Engineer: The target is a sulfhydryl oxidase from Protostomia: MFVGTIGITGCPLDKLSLGRATWSLLHTMAAYYPEKPTAQQQKEMAGFIKGLSTFYPCLPCAIDFRKNLVLNPPELGSRHELSGWLCLQHNLVNKKCHKPLFDCSRVLERWRYGWADGSCDLPGMD

The starting nanobody, numbered sequentially, is: DVQLVESGGGLVQAGGSLRVSCAASGRTSDISVVGWFRQAPGKEREFVAAIVVELDSAYYADSVKGRFTISRDSAKNTVYLQMNSLKPEDTAVYYCAAIADTLTFSFSRRGKYAYWGQGTQVTVSS

Analyst: Every structure here, and every gain, loss or neutral effect, is computed rather than measured.

Engineer: Does p.Leu103Asn in CDR3 tend to improve or spoil predicted binding?

Analyst: It tends to spoil it. Leu103 rests against the target's Tyr32, while the variant cannot be placed reliably. A polar amide probably suits that aromatic ring less than leucine does. The starting design remains our template.

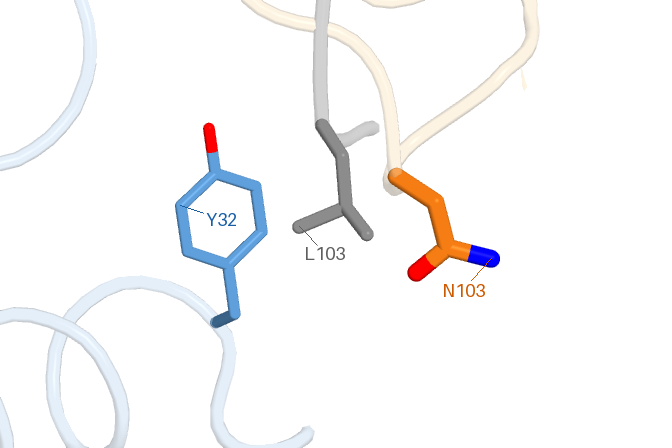
Close-up of p.Leu103Asn overlaid on the earlier pose beside Tyr32, with the old side chain gray, the new orange and target residues blue. Each close-up shows one of several predicted models, with close polar atoms joined by dashes; only those that persist from model to model count as bonds in the text.

Engineer: Will p.Leu55Arg in CDR2, with p.Phe105Trp and p.Ser106Arg in CDR3, let the binder engage more strongly?

Analyst: No, much less strongly, by prediction. In the template, Leu55 lies against target Leu108 and Tyr113, Phe105 also meets Tyr113, and Ser106 hydrogen-bonds to target Asp121. The new pose is uncertain. Added charge or bulk could interfere, but no mutation can be singled out.

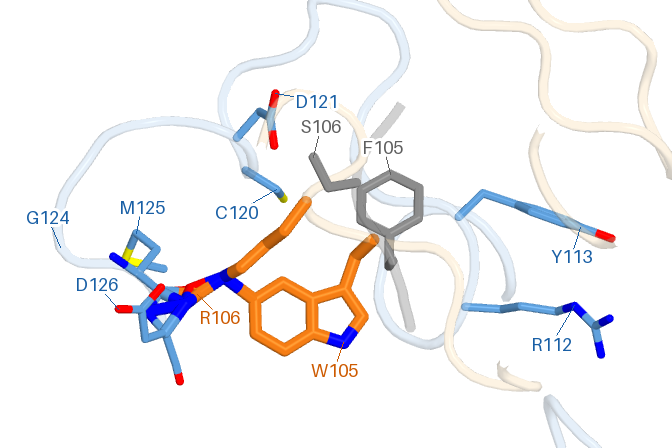
Close-up of p.Phe105Trp and p.Ser106Arg with target Arg112, Tyr113, Cys120 and Asp121.

Engineer: How do p.Ile99Gln, p.Phe105Tyr and p.Phe107Lys, all in CDR3, change affinity?

Analyst: They probably leave it unchanged, though the modelled binder shifts. Residue 105 moves from target Tyr113 to Val3, residue 107 goes from grazing Gly118 and Asp121 to touching Leu122, and residue 99 still lacks a steady contact. Hydrogen bonds to target His80 and Asp121 disappear, perhaps offset by gains such as a salt bridge from binder Asp101 to Arg79. The template stays.

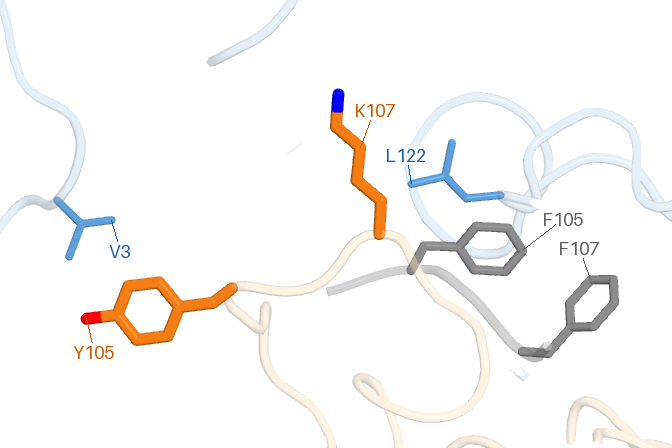
Close-up of p.Phe105Tyr and p.Phe107Lys with target Val3 and Leu122, the old binder overlaid on the new pose.

Engineer: If a variant with p.Glu54Ile in CDR2 and p.Arg109Asn and p.Lys112Asn in CDR3 were made, would it lose grip?

Analyst: Yes, its predicted grip would loosen sharply, with no dependable pose. Glu54 forms salt bridges with target Arg79 and Arg112 and hydrogen bonds with His80 and Tyr113, which isoleucine's side chain cannot do. That is a plausible cause, but binder Arg109, which holds target Met125, also changes, as does Lys112, which has no steady partner.

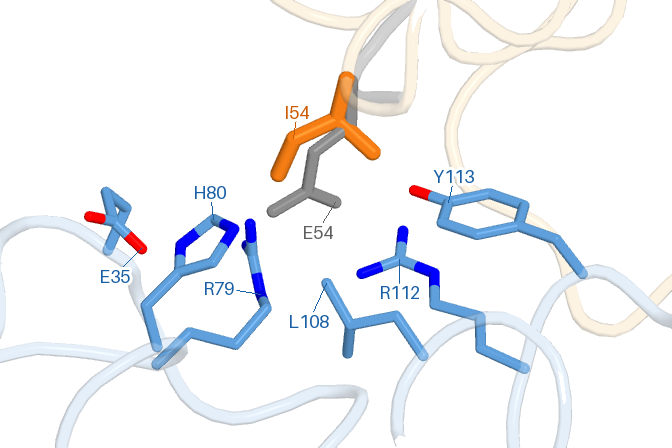
Close-up of p.Glu54Ile overlaid on the earlier pose, with target Arg79, His80, Arg112 and Tyr113.

Engineer: Is the variant with p.Tyr59His in CDR2, p.Arg109Ser and p.Lys112Ile a stronger binder than the template?

Analyst: No, it is predicted to be weaker. Tyr59 leans on target Ala116, and Arg109 touches Met125 and hydrogen-bonds to its backbone. Smaller replacements may not reach, but the placement is unclear and the three effects are inseparable.

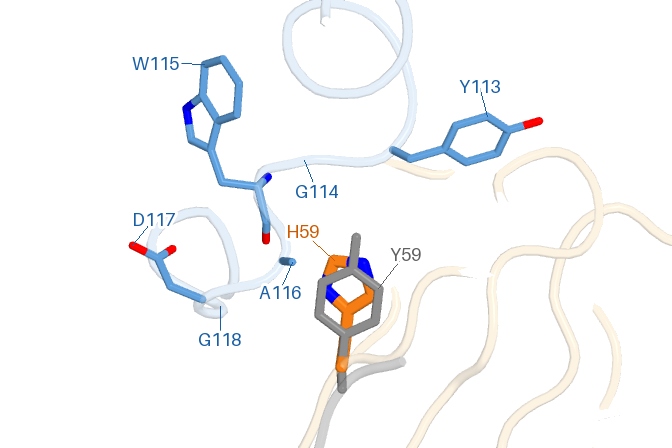
Close-up of p.Tyr59His with target Trp115, Ala116, Asp117 and Gly118.

Engineer: Do p.Glu54Tyr, p.Leu55Lys and p.Tyr59Phe tend to improve or spoil binding?

Analyst: They spoil it badly in the predictions, leaving the pose unresolved. Together they remove an acid and add a base near target Arg79 and Arg112, which could be repulsive, and strip the hydroxyl from the ring beside Ala116. The blame cannot be divided.

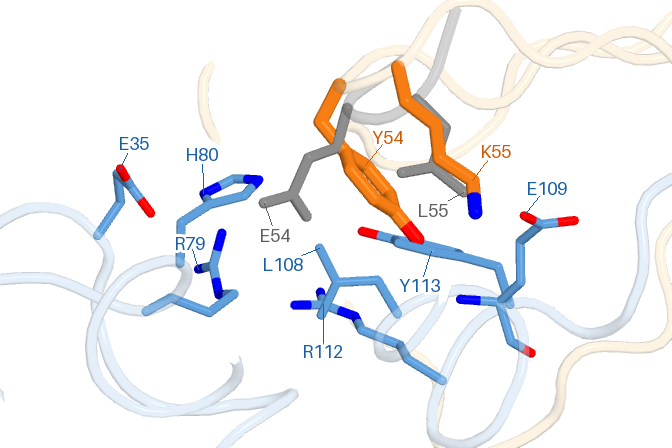
Close-up of p.Glu54Tyr and p.Leu55Lys overlaid on the earlier pose, with target Arg79, His80, Leu108, Arg112 and Tyr113.

Engineer: Will p.Phe107Lys alone let the binder engage more strongly?

Analyst: No, less strongly, as modelled, and no trustworthy pose emerges. Phe107 only brushes target Gly118 and Asp121, so its contacts explain little. A nearby acid apparently does not guarantee that lysine helps.

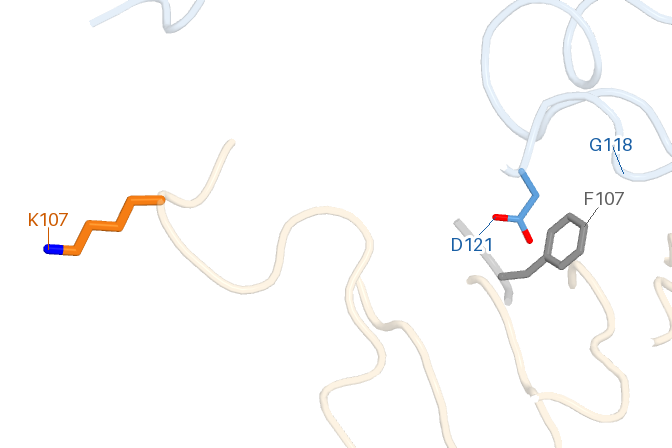
Close-up of p.Phe107Lys overlaid on the earlier pose, with target Gly118 and Asp121.

Engineer: How does p.Phe105His change affinity?

Analyst: It is predicted to leave it about unchanged. The ring leaves target Tyr113 for Cys120, hydrogen-bonding to its backbone. Binder Arg109 gains a contact with Pro123, while Ser106 loses its bond to Asp121. It looks like an even trade, and the template stands.

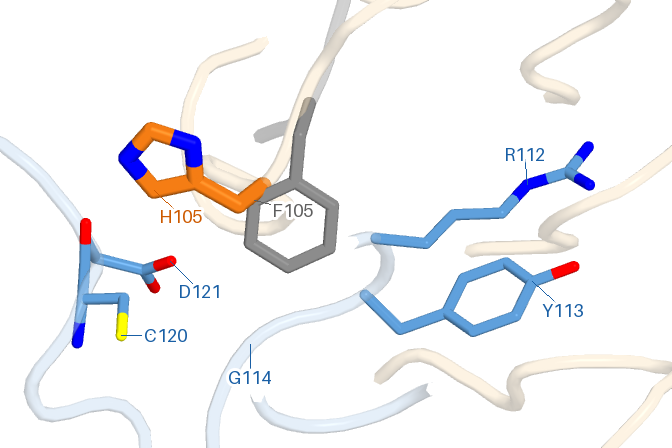
Close-up of p.Phe105His with target Arg112, Tyr113, Cys120 and Asp121.

Engineer: If the p.Phe107Leu variant were made, would it lose grip?

Analyst: No, its expected grip stays about the same. Leucine is as peripheral as phenylalanine, skimming target Tyr113 and Asp121. Binder Val33 replaces Phe105 against Tyr113, and Thr104 gains a backbone hydrogen bond to Tyr32. Either hydrophobic residue seems acceptable, and the template keeps Phe107.

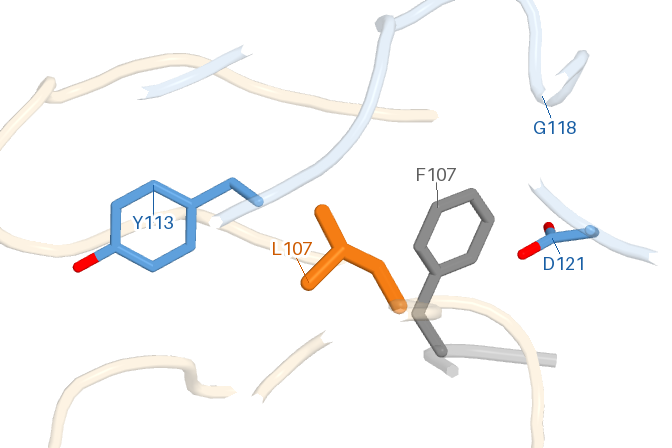
Close-up of p.Phe107Leu with target Tyr113, Gly118 and Asp121.

Engineer: Is the p.Arg109Tyr variant a stronger binder than the template?

Analyst: No, it is computed to be about equivalent. The hydrogen bond to target Met125's backbone goes, but the ring spreads across Gly124, Met125 and Asp126. Broader packing may compensate, without earning a place in the template.

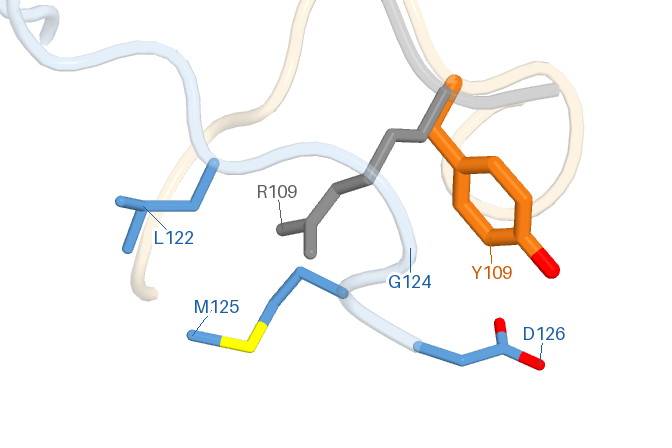
Close-up of p.Arg109Tyr with target Leu122, Gly124, Met125 and Asp126.

Engineer: Does p.Leu103Gly tend to improve or spoil binding?

Analyst: It spoils predicted binding severely, and the binder's position becomes doubtful. Glycine offers no side chain to cover target Tyr32 and may make the loop floppier. With the asparagine result, this suggests the site needs hydrophobic bulk.

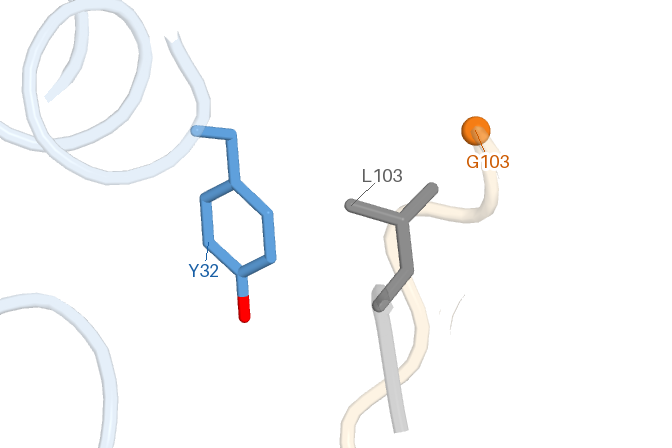
Close-up of p.Leu103Gly overlaid on the earlier pose, with target Tyr32.

Engineer: Will p.Ile99Gln alone let the binder engage more strongly?

Analyst: Yes, more strongly, by prediction. Neither side chain steadily touches the target, so the effect is probably indirect, perhaps through CDR3's shape. Binder Asp101 gains a salt bridge with target Arg112, and Phe105 settles against that same arginine. Tyr59 slides from target Ala116 to Asp117, and Arg109 stops packing against Met125. This candidate becomes the template.

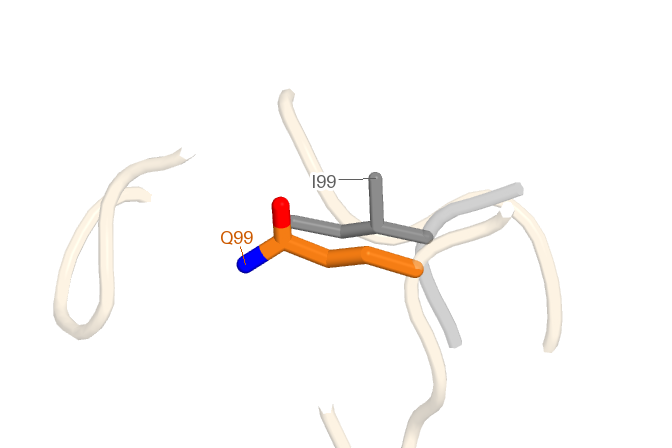
Close-up of p.Ile99Gln, with no target residue near enough to be drawn.

Engineer: How does p.Phe105Tyr change affinity on that template?

Analyst: It raises the predicted affinity. The ring stays against target Arg112 and Tyr113 and adds a hydrogen bond to Arg112, presumably through its hydroxyl. Binder Arg109 regains Met125, while Phe107 slips off Asp121. Context seems to matter, since this ring faced Val3 in the earlier shifted pose. Tyr105 joins Gln99 in the template.

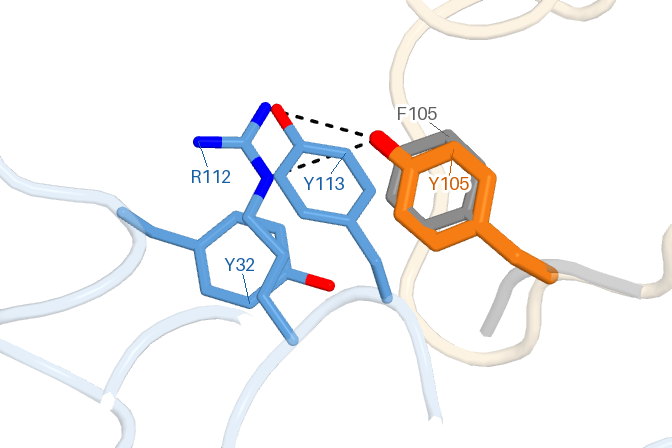
Close-up of p.Phe105Tyr with target Tyr32, Arg112 and Tyr113.

Engineer: If the CDR3 variant p.Thr102Met were made, would it lose grip?

Analyst: Yes, its modelled grip would loosen. The backbone hydrogen bond to target Tyr32 survives, and binder Phe107 and Arg110 even gain contacts with Asp121 and Asp126. The contacts do not explain the loss, and Thr102 stays.

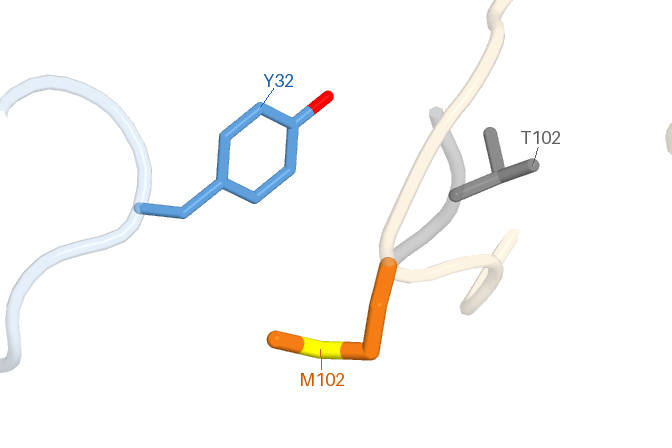
Close-up of p.Thr102Met with target Tyr32.

Engineer: Is the CDR3 variant p.Ser108Arg a stronger binder than the template?

Analyst: No, it is predicted to be far weaker. Serine hydrogen-bonds to target Asp121 through both backbone and side chain, and arginine exchanges that for packing and a salt bridge. Binder Tyr105 also stops lying against Arg112, and Tyr59 retreats from Asp117 and Gly118 to Ala116. In this setting, the longer side chain may unseat the loop.

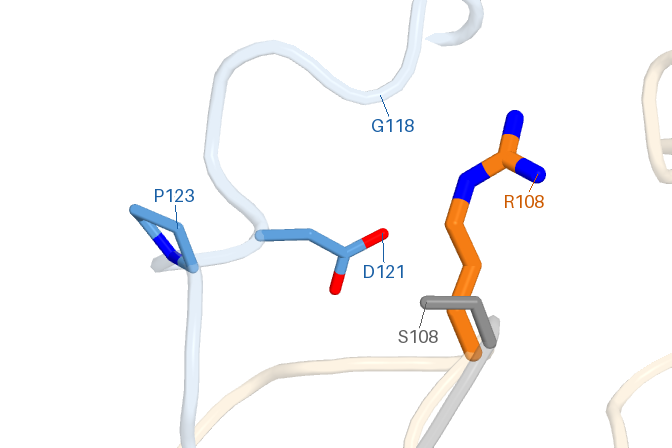
Close-up of p.Ser108Arg with target Gly118, Asp121 and Pro123.

Engineer: Does p.Ser32Ala in CDR1 tend to improve or spoil binding?

Analyst: It seems to do neither in the predictions. Serine just skirts target Arg112 and Tyr113, and alanine only Tyr113, so the hydroxyl probably matters little. Binder Ser106 swaps its hydrogen bond with Asp121 for one to Leu122's backbone. The template is unchanged.

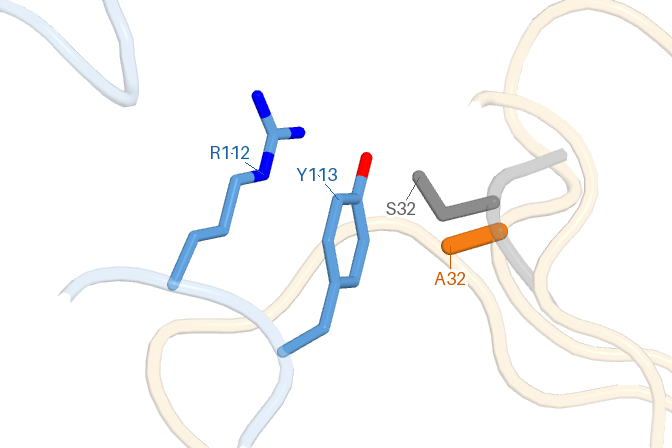
Close-up of p.Ser32Ala with target Arg112 and Tyr113.

Engineer: Will p.Ser32Ala and p.Ser108Arg, together with p.Asp101Ser in CDR3, let the binder engage more strongly?

Analyst: Yes, more strongly, as computed, and all three are carried forward. Ala32 stays marginal, and Ser101 hydrogen-bonds to target Arg112 in place of the salt bridge. Binder Arg108 now pairs with Asp121 while keeping the backbone hydrogen bond it lost on its own. Serine at 101 may let the loop accommodate arginine, but it is never tested separately, so the gain belongs to the combination.

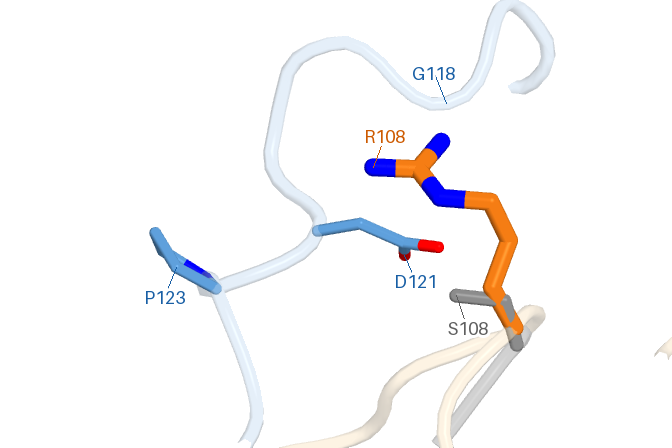
Close-up of p.Ser108Arg in this candidate, with target Gly118, Asp121 and Pro123.

Engineer: Which design is best overall?

Analyst: That one, carrying p.Ser32Ala, p.Ile99Gln, p.Asp101Ser, p.Phe105Tyr and p.Ser108Arg. It is predicted to bind far better than the start, with moderate confidence in its interface.

Its sequence is: DVQLVESGGGLVQAGGSLRVSCAASGRTSDIAVVGWFRQAPGKEREFVAAIVVELDSAYYADSVKGRFTISRDSAKNTVYLQMNSLKPEDTAVYYCAAQASTLTYSFRRRGKYAYWGQGTQVTVSS

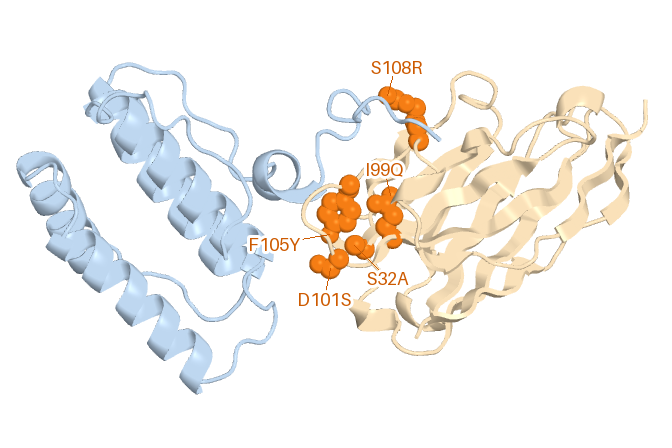
The whole final complex, with the target pale blue, the binder pale orange and side chains differing from the start as orange spheres.

Engineer: What does this target want from a binder?

Analyst: In CDR2, the predictions favor keeping acidic Glu54 against target Arg79 and His80, hydrophobic Val52 and Leu55 around Tyr113, and Tyr59 over Asp117 and Gly118, though none is tested alone.

In CDR3, they favor hydrophobic Leu103 and compact Thr102 at target Tyr32, Tyr105 packing and hydrogen-bonding at Arg112, and Gln99 as indirect support. Binder Arg108 and Arg109 meet the target's acidic Asp121 and Asp126, but Arg108 helps only as part of the combination with Ser101 and Ala32, where its backbone hydrogen bond survives.

They disfavor asparagine or glycine at binder position 103, methionine at 102, a lone lysine at 107 or arginine at 108, and combinations that remove Glu54 or put a positive charge at 55.